# Designing a minibinder against adenylyl-sulfate kinase

Target, adenylyl-sulfate kinase from Rhodospirillales (possibly one domain of the protein): MINRKTTNKAACVIWITGMSGSGKTTLASEIKSALETEGYNLLILDGDQVRDSYKEKLSFTRDDIFKNNLRIAKKCLSARDQHDVIIVPVISPYEKSRREVRKLLEPDFHLIYLKANIESLKERDPKGLYSAADAGLLKNLIGYCDSTPYEEPNKYELMINTSKGHSVKKASDKLFKYINDRVISCL

Starting binder, 65 residues: QPPIYYTPDRQFDTFEEMMAYMQEKYGKSSSARQILSNQTPEDLANPDAAQKLVAHLEELRRRQQ

A model of the two together, with the target as the first chain:
Amino acid sequence: MINRKTTNKAACVIWITGMSGSGKTTLASEIKSALETEGYNLLILDGDQVRDSYKEKLSFTRDDIFKNNLRIAKKCLSARDQHDVIIVPVISPYEKSRREVRKLLEPDFHLIYLKANIESLKERDPKGLYSAADAGLLKNLIGYCDSTPYEEPNKYELMINTSKGHSVKKASDKLFKYINDRVISCL
Amino acid sequence: QPPIYYTPDRQFDTFEEMMAYMQEKYGKSSSARQILSNQTPEDLANPDAAQKLVAHLEELRRRQQ
Repeated sequence: MINRKTTNKAACVIWITGMSGSGKTTLASEIKSALETEGYNLLILDGDQVRDSYKEKLSFTRDDIFKNNLRIAKKCLSARDQHDVIIVPVISPYEKSRREVRKLLEPDFHLIYLKANIESLKERDPKGLYSAADAGLLKNLIGYCDSTPYEEPNKYELMINTSKGHSVKKASDKLFKYINDRVISCL
Repeated sequence: QPPIYYTPDRQFDTFEEMMAYMQEKYGKSSSARQILSNQTPEDLANPDAAQKLVAHLEELRRRQQ
């Protein structure tokens, strides 16, 4: 289902950062469904899908992660006139990269940090990446492998704890309330 | 002598041929593509390592049904 854009204002960008398995894709999908039901036009720009859409495949070096984050931000710029809200579920592990993305997209840029402890991420392991890293088959899992750290954000608009014991429903409710109060109210 | 590369069901003369086969077989999964992109010729010249890789990718494929 595709709704028409409801306003002439450029889309607000909801940038959801967190480690693999922290719930980024799940929350993005739930918010998109809820807001589309209310008549809004939303786009999800998923970090993995954007990486796959280019001929030149970027690796997981710090420089290539930075380049990928900038590619996503530039896609946001080109898409803002077509949508009410753009949601970006992406690991986005580095402060410098997040600062540069914010500079390109502000003032209508919202950083949502999904915080989850490593025990919860390994227990979920929805993509099998943590088990692959433990087996020695993956050497660059962001935030888990020594060469590819995840730098916890020191600046964000909202933090949601998604560790074991924190329900997906409560996380969705928090994000939905934030978007209604700070994003939808300004359309 | 250049190494020969193996999966349980095939033999390959080059790393590139093995990777093309593995990417075709497992590459619909983004996590499988990420794991495969981490492999090096040195890693997979060891048949035990190649067997471990295949076993992991098969388990991942089973989980993602």

The site centres on the target's loop and helix residues from Pro126 to Leu141, with Asp48, Asp52 and Phe60 alongside. It offers hydrophobic side chains such as Leu129, Leu137 and Leu138, backbone groups available for hydrogen bonding, and charges of both signs. The starting binder meets it mainly with helices 2 and 4, while the binder's Arg33 and Asp43 form salt bridges to the target's Asp52 and Lys139.

Every structure and binding outcome here comes from computation, and none has been measured. Each variant is built on the best design so far, called the current lead, and compared with it. All swaps are in the binder.

## 1. S31G

With S31G, predicted affinity increases. In helix 2, Ser31 packs against the target's Lys127 and Leu129 and hydrogen-bonds to the Lys127 backbone, whereas glycine only grazes those residues. Elsewhere, the binder's Lys52 gains contact with target Leu137, and its Gln34 loses contact with target Leu138.

Removing the side chain may let the binder settle more comfortably against the target, repaying the lost hydrogen bond. This variant becomes the current lead.

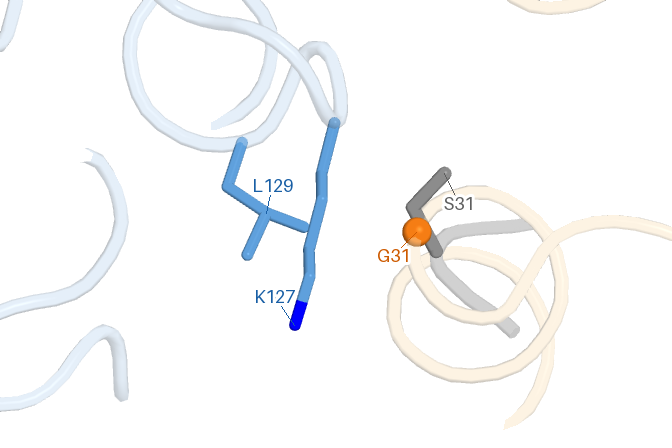
S31G beside the target's Lys127 and Leu129, with the old side chain in gray, the new one in orange and target residues in blue. Dashes in these pictures mark polar contacts in a single prediction; a bond that most other predictions lack is treated as absent in the text.

## 2. Q34N

The Q34N variant is predicted to bind more weakly. Gln34, also in helix 2, lies against both Phe60 and Leu129 of the target. Asparagine offers the same amide on a chain one carbon shorter and reaches only Leu129, which suggests that length matters here. The lead keeps Gln34.

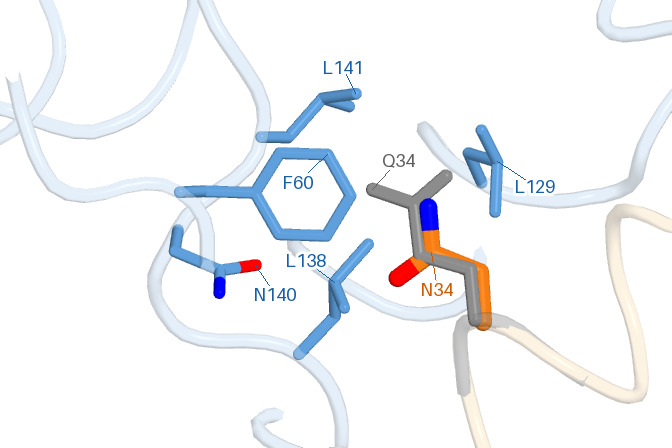
Q34N with the target's Phe60, Leu129, Leu138, Asn140 and Leu141.

## 3. A49N

A49N leaves predicted affinity essentially unchanged. Ala49, in helix 4, has no stable contact with the target, and asparagine merely brushes target Leu137. A small polar group probably gains little from so light a touch on a leucine. The swap is not carried forward.

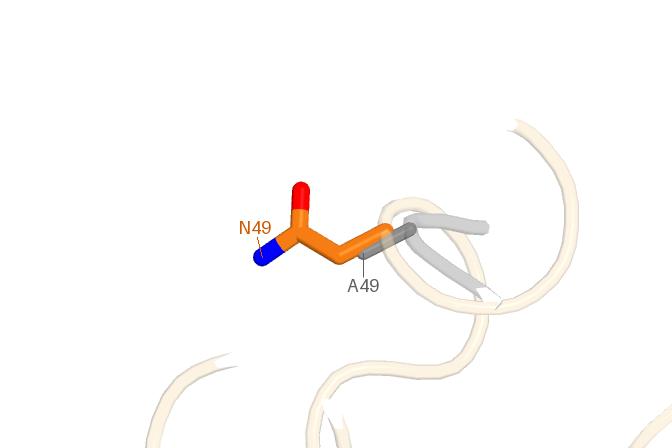
A49N, with no target residue near enough to be drawn.

## 4. R33N + D43M + L53I

For R33N + D43M + L53I, the predicted effect is negative. Arg33's salt bridge to target Asp52 becomes a hydrogen bond from a neutral asparagine. In helix 3, methionine gives up Asp43's salt bridge to target Lys139 and hardly reaches Gly136 and Leu137. Ile53, in helix 4, still rests on target Leu137 as leucine does. The binder also loses the hydrogen bond from its Lys52 to the target's Ala135 backbone, and the contact of its Leu60 with target Lys127.

The lost charge pairs are a plausible cause, though the swaps cannot be judged separately. None is kept.

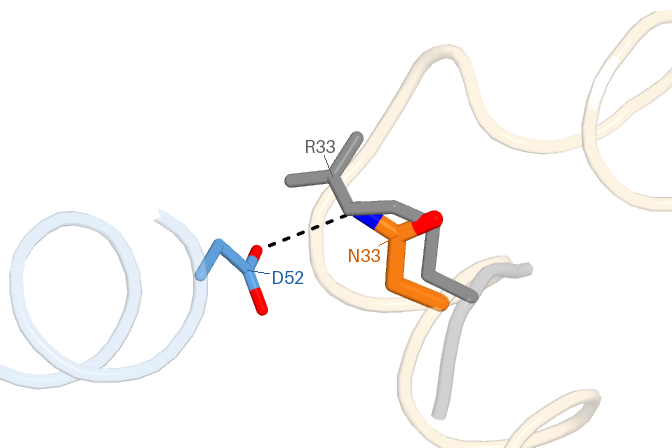
R33N next to the target's Asp52.

## 5. S30N + Q34V + R63Y

The modelled interaction gets much weaker with S30N + Q34V + R63Y. Asn30 keeps the serine's hydrogen bond to target Asp48, but packs against Lys127 instead of Asp48. Val34 touches target Leu129 and no longer reaches Phe60. In helix 4, Arg63 hydrogen-bonds to the backbone of target Asp125, while tyrosine finds no lasting partner.

The short valine repeats the contact loss seen with Q34N, and β-branched residues are also less suited to helices. Its share of the drop is unknown. The current lead stands.

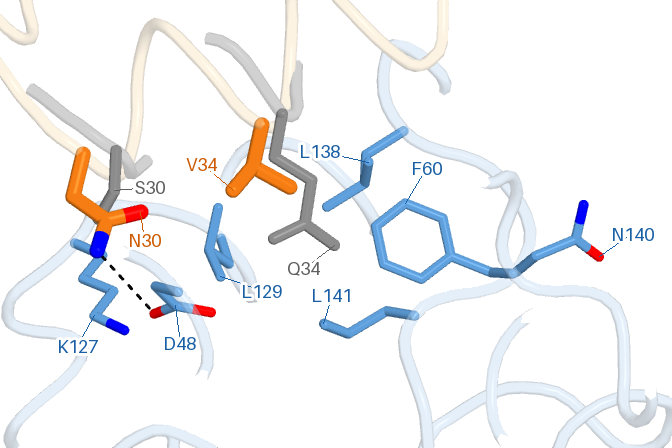
Q34V and S30N among target residues including Asp48, Phe60, Lys127 and Leu129.

## 6. Q39L

Predicted affinity decreases with Q39L. Gln39, in the loop after helix 2, hydrogen-bonds to the backbone of target Leu137. Leucine has no polar side-chain group and only skims that residue. The binder's Asn38 also loses its hydrogen bond to the target's Lys139 backbone, and its Leu60 comes away from target Lys127.

Glutamine seems to suit this stretch of target backbone better than a hydrophobic group does, and it stays.

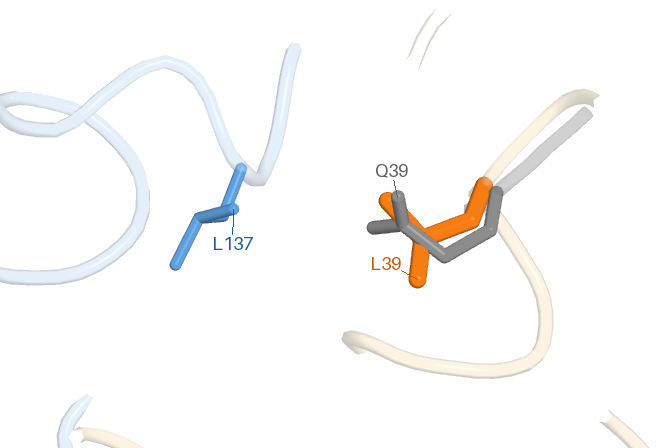
Q39L beside the target's Leu137.

## 7. S30D + R33K + N38R

The S30D + R33K + N38R variant is predicted to bind more weakly. Asp30 leaves target Asp48, which has the same charge, and forms a salt bridge with Lys127. Lys33 keeps arginine's positive charge but not its bridge to target Asp52. Arg38 retains asparagine's contact with target Leu138 and adds Phe60, while its hydrogen bonding goes to the Asn140 backbone instead of the Lys139 backbone. The binder's Gln34 leaves target Phe60 and hydrogen-bonds to Asp48.

The new contacts apparently fail to make up for the old ones, but no single swap can be blamed. The lead is unchanged.

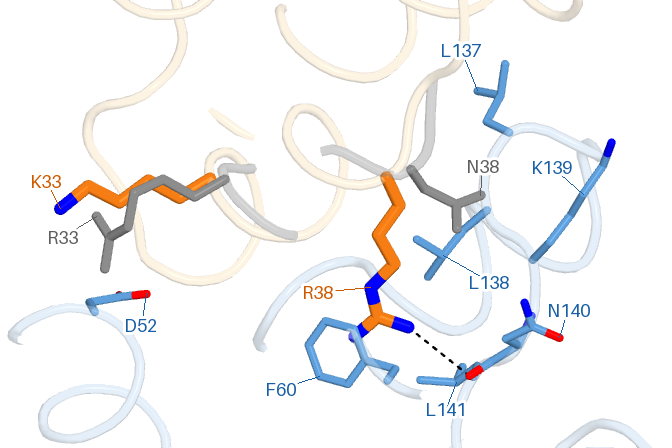
N38R and R33K with target residues including Asp52, Phe60, Leu138, Lys139 and Asn140.

## 8. H56F

H56F is predicted to bind more tightly. In helix 4, His56 lies on the target's Ser131, Ala132 and Leu137 and hydrogen-bonds to the Gly128 backbone. Phenylalanine covers the same patch without that bond, and the binder's Leu60 loses contact with target Lys127.

The patch is largely nonpolar, so a similarly sized ring that is easier to take out of water probably suits it better. The variant, carrying S31G + H56F, becomes the current lead.

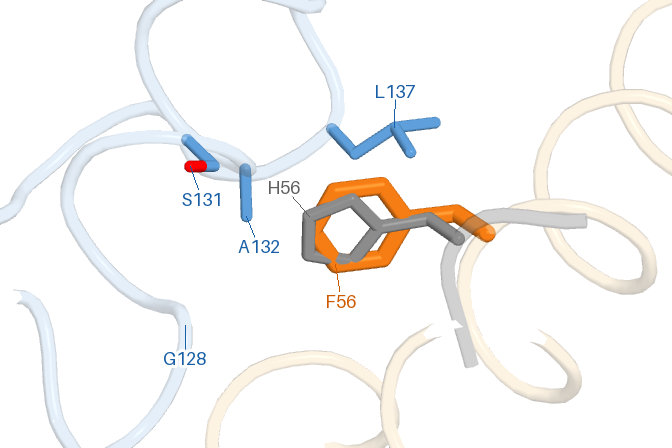
H56F against the target's Gly128, Ser131, Ala132 and Leu137.

## 9. N38S

With N38S, the modelled interaction stays about as strong. Asn38, in helix 2, packs against target Leu138 and hydrogen-bonds to the Lys139 backbone, while serine makes only glancing contact with Leu137 and Leu138.

Asparagine's contacts therefore seem dispensable, so losing its hydrogen bond is unlikely to explain the Q39L result alone. With no gain from the swap, the lead keeps Asn38.

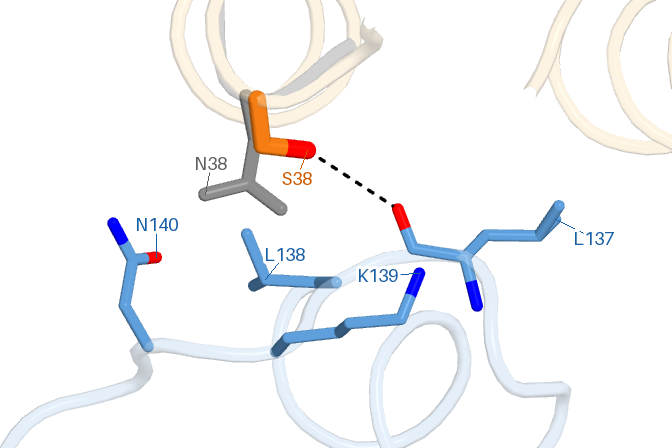
N38S near the target's Leu137, Leu138, Lys139 and Asn140.

## 10. L53M

The predicted effect of L53M is neutral. Leucine and methionine both rest against target Leu137 from helix 4. They are hydrophobic and similar in volume, and the contact appears to accept either shape. Leu53 remains.

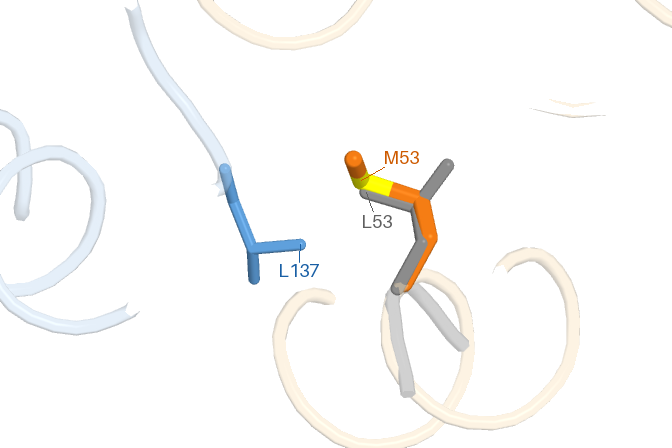
L53M beside the target's Leu137.

## 11. I35L

I35L makes the modelled interaction weaker. Ile35, in helix 2, sits against the target's Leu129 and Ala132. Leucine keeps Ala132 but trades Leu129 for Leu137 and Leu138. The binder's Leu53 then loses target Leu137, and its Asn38 loses the hydrogen bond to the target's Lys139 backbone.

These side chains are isomers, which points to shape as the cause. Leucine branches farther from the backbone and may unsettle its neighbours as it turns away from Leu129. The lead keeps Ile35.

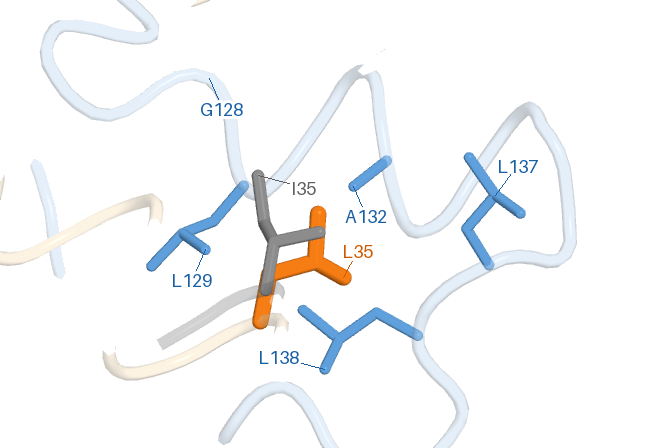
I35L with the target's Gly128, Leu129, Ala132, Leu137 and Leu138.

## 12. F56W

Predicted affinity decreases sharply with F56W. Tryptophan touches the same target residues as phenylalanine, namely Ser131, Ala132 and Leu137, but the binder's Leu53 loses its contact with Leu137.

That modest change does not fully explain so large a drop. The fused rings may be too bulky for a space that accommodates histidine or phenylalanine, pushing helix 4 out of its best fit. Phe56 stays.

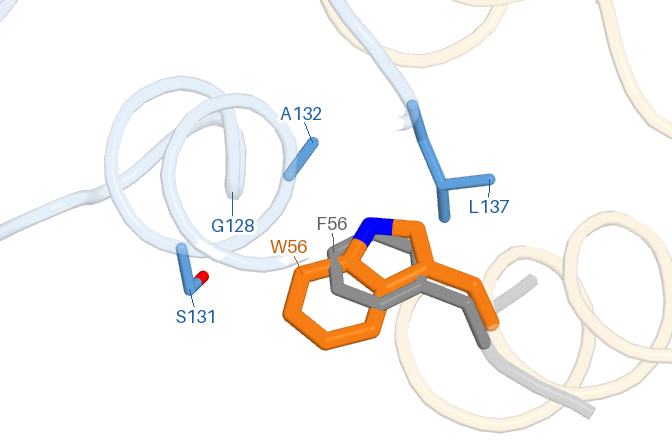
F56W against the target's Gly128, Ser131, Ala132 and Leu137.

## 13. G31D + Q34L + D43W

G31D + Q34L + D43W has a strongly negative predicted effect. Asp31 presses against target Lys127, where glycine has only a light touch. Leu34 preserves glutamine's contacts with target Phe60 and Leu129. Trp43 gives up the salt bridge to target Lys139 and scarcely meets Gly136. The binder's Gln64 also loses its hydrogen bond to the target's Pro126 backbone.

Crowding at position 31 and the missing charge pair would both fit earlier results, but neither is isolated, and Leu34 may contribute too. The variant is set aside.

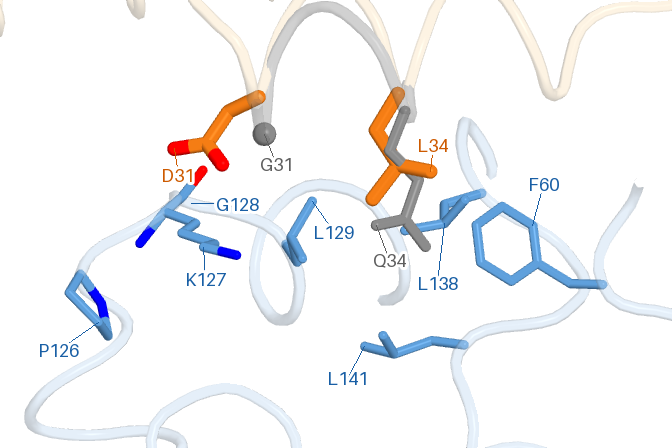
Q34L and G31D among target residues including Phe60, Pro126, Lys127 and Leu129.

## 14. Q34M + I35K + D43H

The Q34M + I35K + D43H variant is predicted to bind far more weakly. The prediction cannot place it on the target with confidence, so its contacts are unknown.

In the current lead, Gln34 and Ile35 cover the target's Phe60, Leu129 and Ala132, and Asp43 pairs with target Lys139. Lysine at position 35 would bring a charge into a nonpolar patch, and histidine at 43 lacks the negative charge for that pairing. These explanations are tentative, and methionine's role is unclear. None of the swaps is kept.

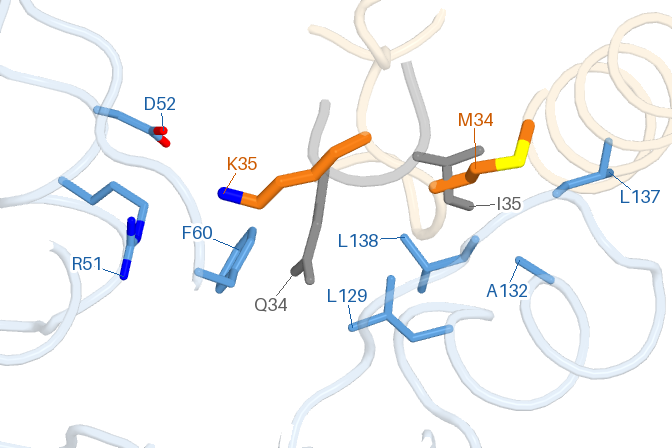
I35K and Q34M laid onto the earlier design's pose, with target residues including Phe60, Leu129, Ala132 and Leu137.

## 15. A49H + Q51A + Q64M

With A49H + Q51A + Q64M, all in helix 4, the modelled interaction gets stronger. His49 packs against target Leu137, which alanine does not reach and asparagine only brushes. Position 51 has no stable target contact as either glutamine or alanine. Met64 exchanges glutamine's hydrogen bond to the target's Pro126 backbone for packing against Lys127, whose long carbon chain can suit a nonpolar partner.

The added packing may account for the gain, and alanine may help stabilize the helix, but the credit cannot be divided. All three swaps enter the current lead.

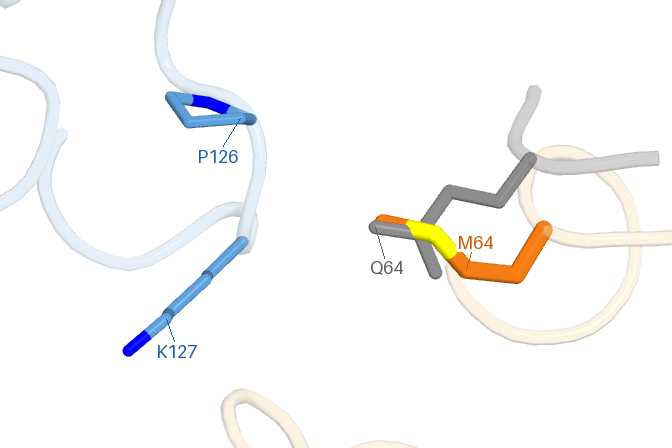
Q64M beside the target's Pro126 and Lys127.

## 16. Q39Y

For Q39Y, predicted affinity decreases. Like glutamine, tyrosine hydrogen-bonds to the backbone of target Leu137. However, the binder's Asn38 loses its packing and backbone hydrogen bond with target Lys139, and its Asp43 loses the salt bridge to that lysine.

Together with Q39L, this suggests that position 39 needs more than the hydrogen bond. A slim, flexible glutamine may also let its neighbours stay in place. The lead keeps Gln39.

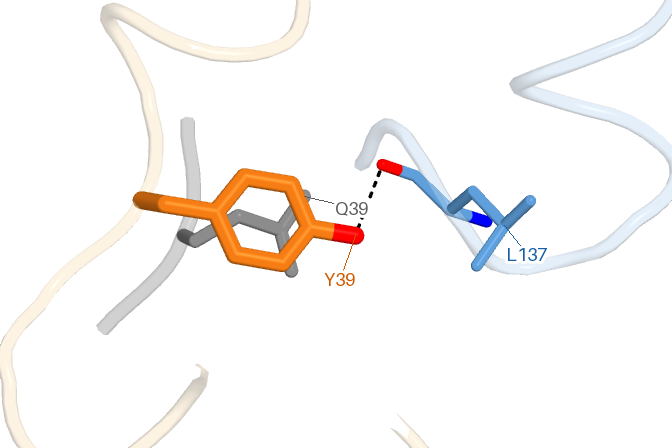
Q39Y next to the target's Leu137.

## The final design

The best design overall is variant 15, which carries S31G + A49H + Q51A + H56F + Q64M. It is predicted to bind far more tightly than the starting binder, and its interface is modelled with confidence.

Final sequence: QPPIYYTPDRQFDTFEEMMAYMQEKYGKSSGARQILSNQTPEDLANPDHAAKLVAFLEELRRRMQ

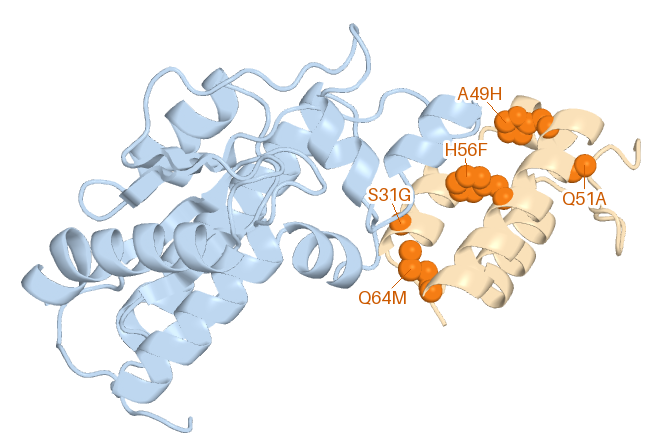
The whole final complex, with the target in pale blue, the binder in pale orange and side chains that differ from the start as orange spheres.

## What this target wants from a binder

The predictions favor closely fitted packing on the target's Leu129, Ala132 and Leu137. The binder does best with isoleucine at 35 and phenylalanine at 56, with glycine leaving room at 31. Position 34 appears to need the reach to span target Phe60 and Leu129, as glutamine does. Binder His49 and Lys52 add contact with target Leu137, and Met64 with target Lys127, although the value of each is not isolated.

Among the polar contacts, the predictions favor binder Gln39 against the target's Leu137 backbone. They also support keeping binder Arg33 and Asp43 opposite target Asp52 and Lys139, though these positions change only alongside others. There is more freedom at binder position 38, which tolerates serine, and at 53, which tolerates methionine.

In the binder, the predictions argue against tryptophan at 56, leucine at 35, a shortened side chain at 34, and leucine or tyrosine at 39. With less certainty, they also disfavor a charge at 31 or 35. A hydrogen bond is not always worth preserving here, since both S31G and H56F give one up and increase predicted affinity.